# Mutating a minibinder against ureidoglycolate hydrolase

Target, ureidoglycolate hydrolase: MSIGSVRALVPTLQTQPLTPEGFAPYGQVIAVPSNPSTSGVSANQGTATRINYVARVDNLRPDSAKANMCVFRSIPRAMPFEMKLIERHLYSTQAFIPMSAESKRYLVIVARNGADDRPDLTTLAAFIATNTQGISYDAGCWHHPMVALDYATDFAVLVHEDNTSDDCHVVDIEPSIMIHTE

Starting binder: QSERDARIASPLRLIFADLVNKGRYKEAKIYVDELAKYDPEVYKLTLRYYEFVKKNGLKLSKVYD

Modelled complex:
């Protein structure tokens, strides 16, 4: 009958704010660090500060894959978000840098690779990022495609591809996992 | 009757979810096993989700209105 048959209990994961320390097992945050005067170098006759090596950029198929600078336009999705799949780029890092003036937040969902060469869901993490933070996934890091939350968000994206099926591997997550704030 | 079974199954599921989310898995298992008596269809799904969240360190949330 309805109560027993219509009530559901589903797996869930709570988000956390995106920080370089929390994201370190998965990749790097592309942002101005909290101490830019001590982390950067003066440039342009003192009118700029450059902070070097904020993220890795790796091409693990240098003989066949080429750098692809592209744009990813994401329409906003509601929270809680139902995660049904996860993917990886085994042979390239992948950077995402938000570039929409209207964007506020986006959702980053990641997991490390397990010993069985599948996502290790004990490491599954979800982060809320602001529009002042980009990210770069380490090569082979499992991640969900970018999820804009408040407004449509354009991302500049850098990834190396050779247009074979090895550019991206996708795995279904079953049962699905509900991602929620708070 | 099936409506009576649903009335009994609903509190079992709520207690079960609370125990799982507190990490009290052995106690939670008792409640999901009891659910089989009142709602066998929901029992199978609930047990599967119990094993999944226990294995992966996840939690359960309630979905229905």
């Amino acid at each position: 009958m309805s109560i027993g048959s219509v009530r559901a209990l589903v797996p869930t994961l709570q988000t956390q704010p995106l920080t370089p320390e929390g994201f370190a097992p998965y990749g790097q945050v592309i942002a101005v660090p909290s101490n830019p005067s001590t982390s950067g170098v003066s440039a342009n006759q003192g009118t700029a500060t450059r902070i070097n090596y904020v993220a890795r950029v790796d091409n693990l198929r240098p003989d066949s894959a080429k750098a692809n600078m592209c744009v990813f336009r994401s329409i906003p999705r509601a929270m809680p978000f139902e995660m049904k799949l996860i993917e990886r780029h085994l042979y390239s890092t992948q950077a995402f840098i938000p570039m929409s003036a209207e964007s506020k937040r986006y959702l980053v969902i990641v997991a490390r690779n397990g010993a069985d060469d599948r996502p290790d869901l004990t490491t599954l993490a979800a982060f809320i990022a602001t529009n002042t933070q980009g990210i770069s996934y380490d090569a082979g890091c499992w991640h969900h495609p970018m999820v804009a939350l408040d407004y449509a968000t354009d991302f500049a994206v850098l990834v190396h591809e050779d247009n074979t099926s090895d550019d991206c591997h996708v795995v279904d997550i079953e049962p699905s996992i509900m991602i929620h704030t708070e | 009757q099936s409506e009576r079974d649903a009335r009994i199954a609903s509190p079992l599921r709520l207690i079960f979810a609370d125990l799982v989310n507190k990490g009290r898995y052995k106690e939670a298992k008792i409640y999901v096993d009891e659910l089989a008596k009142y709602d066998p269809e929901v029992y199978k799904l609930t047990l599967r989700y119990y094993e999944f969240v226990k294995k992966n360190g996840l939690k359960l949330s309630k979905v229905y209105d």

All structures and binding outcomes here are computed predictions, not laboratory measurements.

## Round 1: S2T

S2T leaves predicted affinity about the same. Binder position 2 lies in the N-terminal loop, where neither serine nor threonine keeps hold of the target. The starting design remains the incumbent, the best design so far.

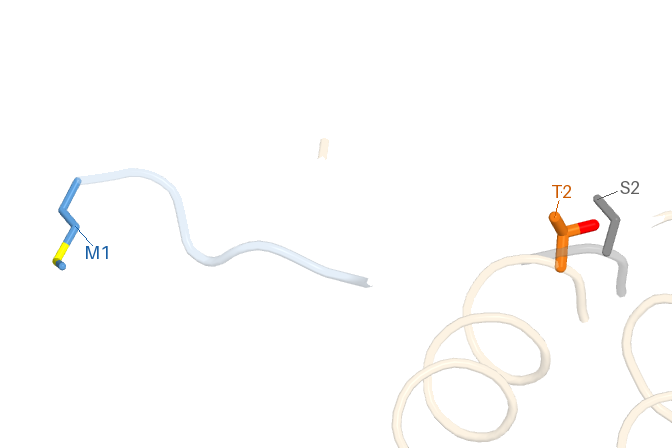
S2T near target M1, with the old side chain in gray, the new one in orange and target residues in blue. The close-ups each come from a single predicted structure, whose polar contacts are dashed; only those that persist from model to model count as bonds in the text.

## Round 2: Y49A

Y49A is predicted neither to stabilize nor to destabilize the complex. From binder helix 3, tyrosine rests against target L9, V10, P11 and P175, whereas alanine only grazes L9. Binder R48 also loses its salt bridge to target E174. The contacts do not explain why these losses cost so little. The incumbent stays.

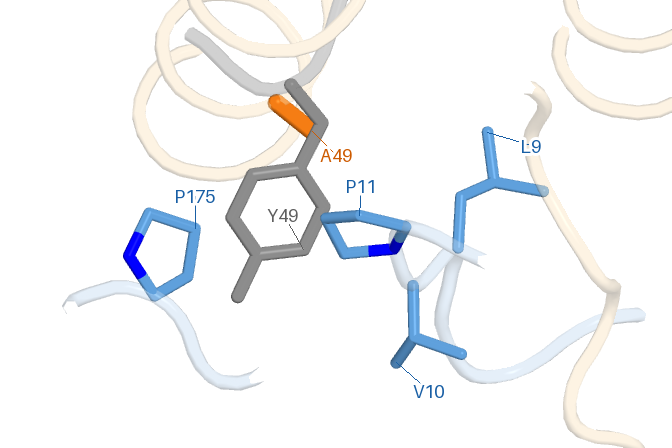
Y49A beside target L9, V10, P11 and P175.

## Round 3: Y49K

With Y49K, predicted affinity is essentially unchanged. Lysine lies against target L9 and hydrogen-bonds to its backbone, but gives up the ring's contacts with target V10, P11 and P175. The new bond may simply be an even trade for that packing. Tyrosine is retained.

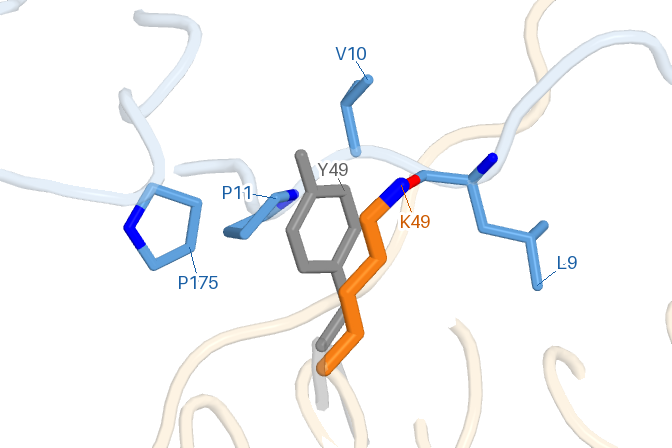
Y49K with target L9, V10, P11 and P175.

## Round 4: R13L

R13L is predicted to stabilize the complex. In binder helix 1, arginine hydrogen-bonds to the backbone of target R7; leucine instead nestles against target V6, R7 and L9. Binder S10 also gains a hydrogen bond to the backbone of target V6, and binder V63 now touches target R7.

A compact hydrophobic side chain probably suits the target's valine and leucine better than a flexible, charged one, which is costly to withdraw from water. This variant becomes the incumbent.

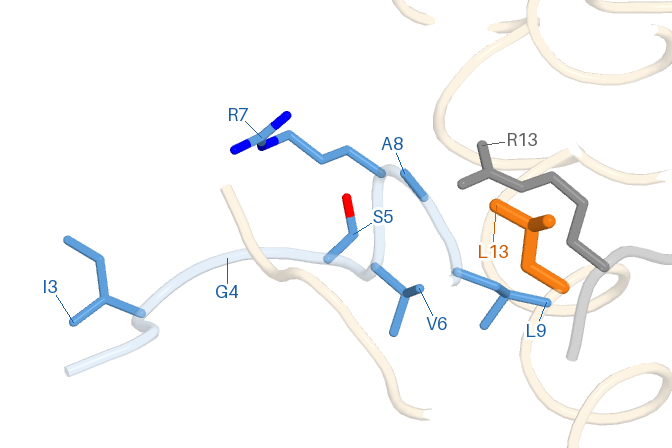
R13L along the target segment from I3 to L9.

## Round 5: K62I

Predicted affinity is lower with K62I. On the binder's strand, both lysine and isoleucine touch target V6 and L9. Elsewhere, binder Y49 gains contact with target L9, while binder L13 loses target R7. Isoleucine's branched shape may fit awkwardly, but the contacts give no clear cause. The mutation is dropped.

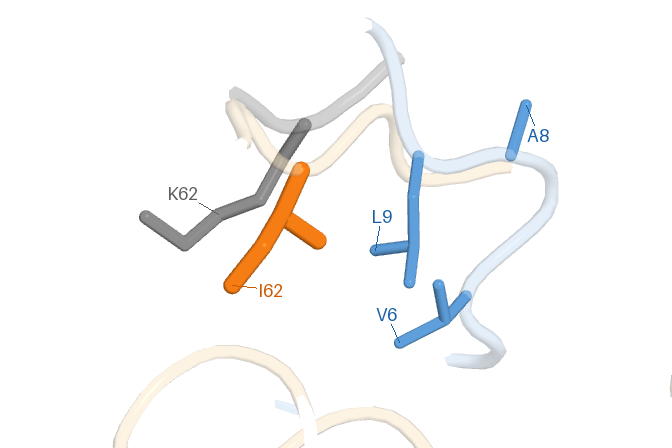
K62I beside target V6, A8 and L9.

## Round 6: Y49H

Y49H gives higher predicted affinity. Histidine keeps the contacts that the incumbent's tyrosine makes with target V10, P11 and P175, and adds a hydrogen bond to the backbone of target L9.

Tyrosine offers the ring packing and lysine the hydrogen bond, yet neither clearly outdoes alanine. Histidine may succeed because its smaller, polar ring supplies both, although the earlier comparisons lacked R13L. Y49H joins R13L in the incumbent.

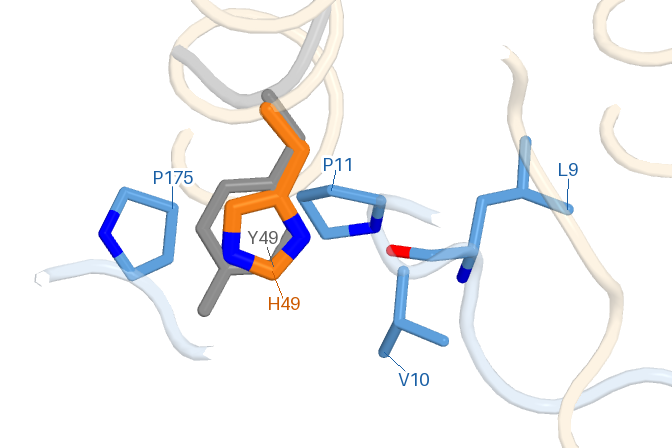
Y49H among target L9, V10, P11 and P175.

## Round 7: E3K

E3K makes no appreciable difference to predicted affinity. It reverses a charge early in binder helix 1, but neither side chain has a lasting target contact, which probably explains the indifference. The incumbent keeps glutamate.

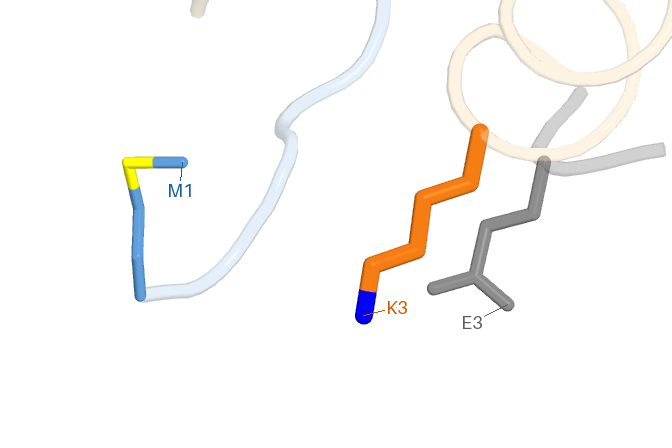
E3K near target M1.

## Round 8: A17I

A17I is predicted to destabilize the complex severely. Both alanine and isoleucine meet target L9 from binder helix 1, so a change of partner is not the explanation. More likely, a space that accommodates a methyl group cannot take a larger, branched side chain: added hydrophobic bulk helps only where there is room. Alanine stays.

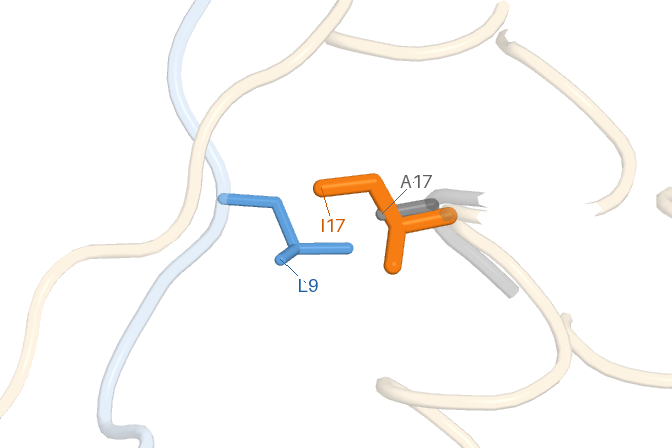
A17I against target L9.

## Round 9: K62A

Predicted affinity holds steady with K62A. Alanine keeps lysine's contact with target V6 but no longer reaches L9, and binder L13 loses its contact with target R7. That same loss accompanies K62I, so by itself it is unlikely to explain isoleucine's penalty. The incumbent is unchanged.

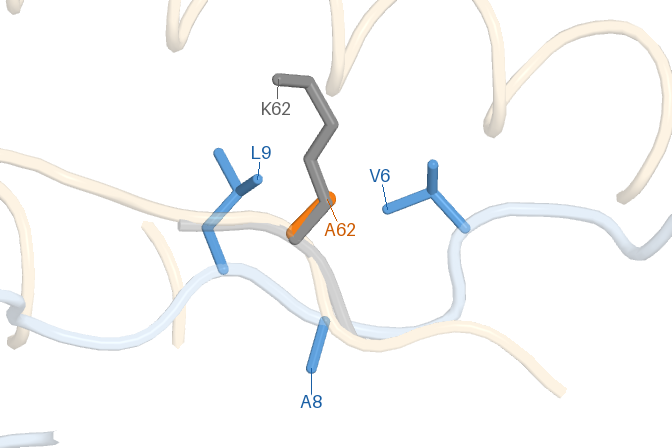
K62A with target V6, A8 and L9.

## Round 10: L13P

With L13P, predicted affinity is far lower. Binder leucine spans target V6, R7 and L9, while proline touches only L9. Binder S10 loses its hydrogen bond to target V6, and binder L14 and A17 part from target V6 and L9, respectively, although binder L60 gains contact with target V10.

Proline lacks the backbone NH needed for helical hydrogen bonding, so it plausibly distorts helix 1 and displaces its neighbors. Leucine is retained.

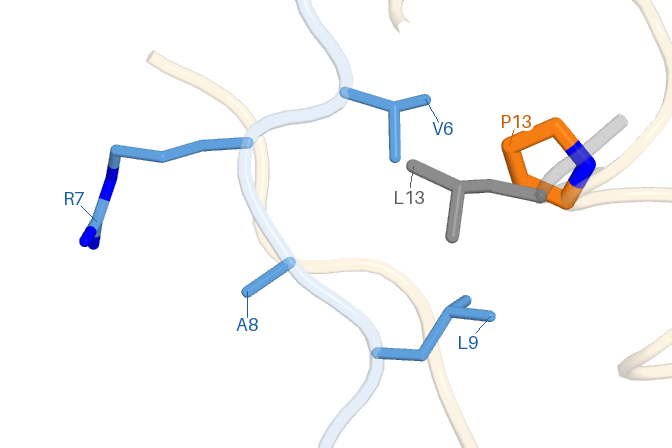
L13P beside target V6, R7, A8 and L9.

## Round 11: D65N

D65N leaves the complex's predicted stability about where it was. At the binder's C-terminus, both residues lean on target R7 and form a backbone hydrogen bond with target S5. Neutral asparagine exchanges the salt bridge to R7 for further hydrogen bonding to S5, and the two effects may cancel. Aspartate stays.

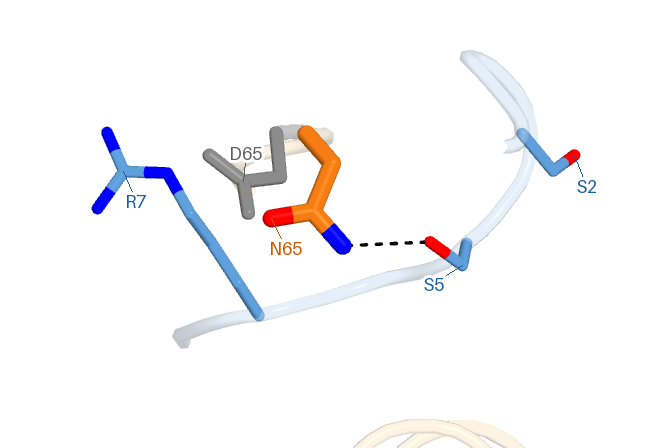
D65N with target S2, S5 and R7.

## Round 12: K62M

K62M matches the incumbent in predicted affinity and is not adopted. Methionine touches target V6 and L9 just as lysine does. Since alanine is tolerated too, neither charge nor length seems necessary here, and isoleucine's branching near the backbone remains a possible reason for its penalty.

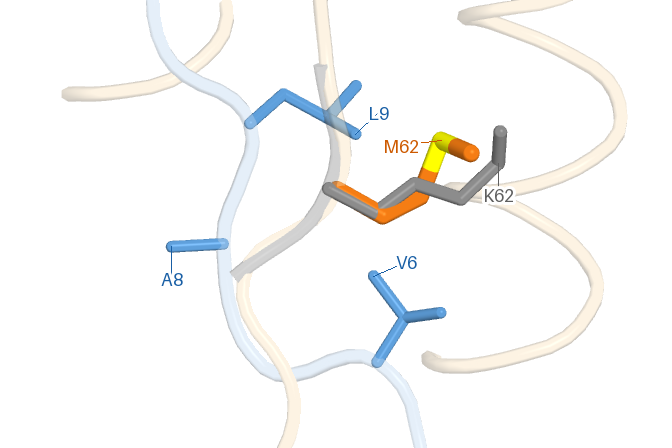
K62M alongside target V6, A8 and L9.

## Round 13: Y64E

For Y64E, predicted affinity is about level with the incumbent's. On the binder's strand, tyrosine touches target G4 and V6, whereas glutamate touches target G4 and S5. The aromatic ring appears dispensable, but the mutation is not carried forward.

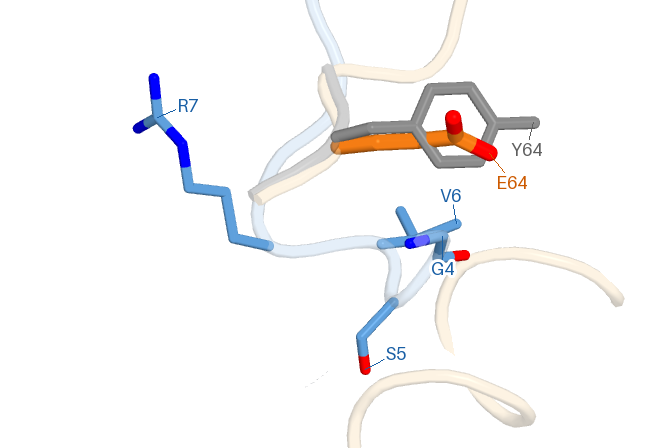
Y64E near target G4, S5, V6 and R7.

## Round 14: Q1P/F16I

Together, Q1P/F16I are predicted to stabilize the complex. Binder position 1 has no persistent target contact as glutamine or proline. In helix 1, isoleucine replaces phenylalanine against target L9, and binder L60 gains contact with target V10.

A better fit around target L9 is plausible, but neither mutation is tested alone, so the gain belongs to the pair. Both enter the incumbent.

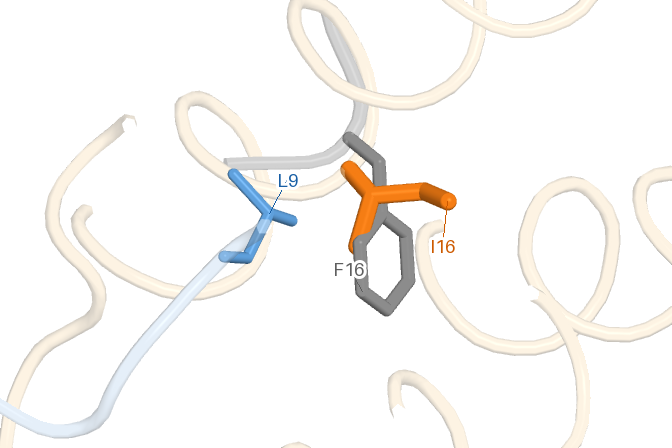
F16I against target L9.

## Round 15: R48K/S61A

R48K/S61A has little net effect on predicted affinity. In binder helix 3, lysine forms a salt bridge with target E174, where the incumbent's arginine has no stable partner. On the strand, alanine preserves serine's contact with target T12 and its backbone hydrogen bond with target V10, which needs no side-chain hydroxyl. The mutations could be individually neutral or offsetting; neither is kept.

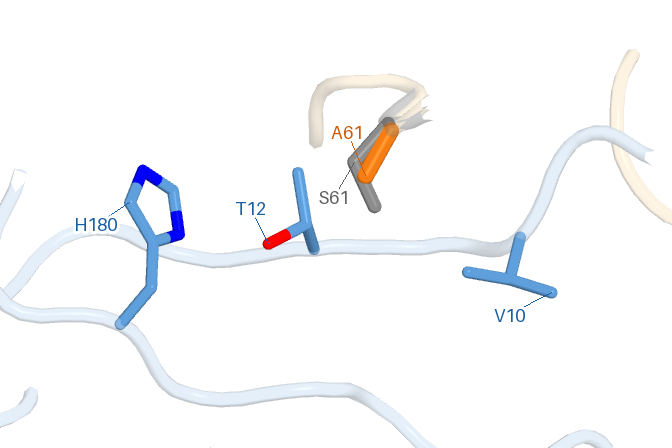
S61A with target V10, T12 and H180.

## Round 16: L14V/K59R

Predicted affinity is much the same with L14V/K59R. In binder helix 1, valine touches target V6 as leucine does. On the strand, arginine maintains lysine's backbone hydrogen bond with target T12. These conservative substitutions appear to do the same jobs as before, and the incumbent stands.

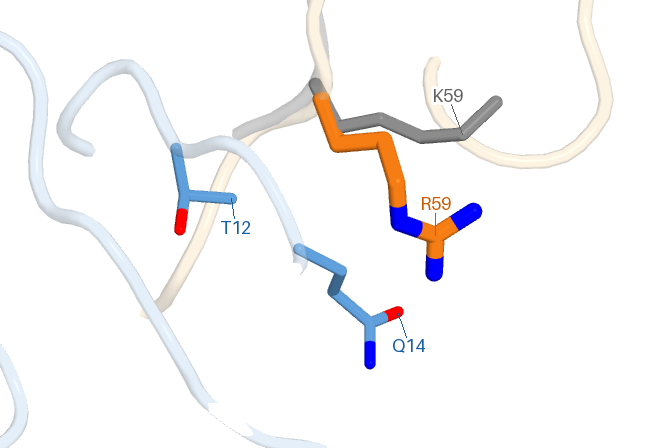
K59R beside target T12 and Q14.

## The final design and what the target wants

The best design of the series carries Q1P/R13L/F16I/Y49H. Its predicted affinity is far higher than the starting binder's, and its interface is modelled with confidence.

Final binder: PSERDARIASPLLLIIADLVNKGRYKEAKIYVDELAKYDPEVYKLTLRHYEFVKKNGLKLSKVYD

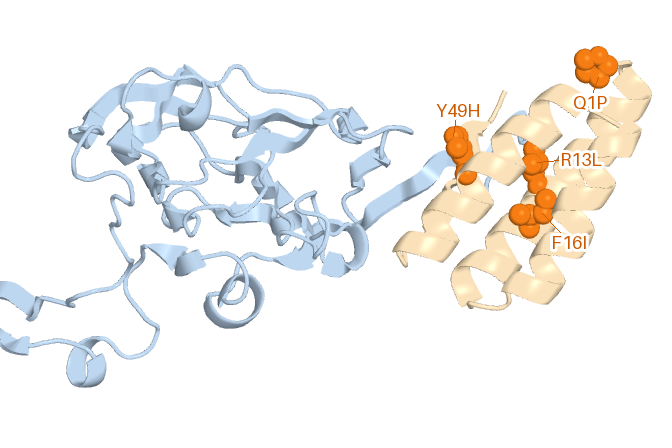
The whole final complex, with the target in pale blue, the binder in pale orange and side chains that differ from the start as orange spheres.

The predictions favor a binder that holds the target's N-terminal segment through both backbone pairing and hydrophobic packing. Binder K59, S61, V63 and D65 form backbone hydrogen bonds along target S5 to T12. Several side chains in this part of the binder can vary, as expected when the backbone does much of the work.

From helix 1, the favored side chains are nonpolar and sized to fit around target V6 and L9: leucine at 13, small alanine at 17, and isoleucine at 16, the last supported only together with Q1P. From helix 3, histidine at 49 is preferred, apparently for combining ring packing with a hydrogen bond to the target backbone. Binder F52, V53 and L58 cover a hydrophobic patch formed by target P11, L13, L121, P175 and I177, though alternatives there are untested.

The predictions argue against proline at binder position 13, isoleucine's extra bulk at 17 and, less strongly, isoleucine at 62.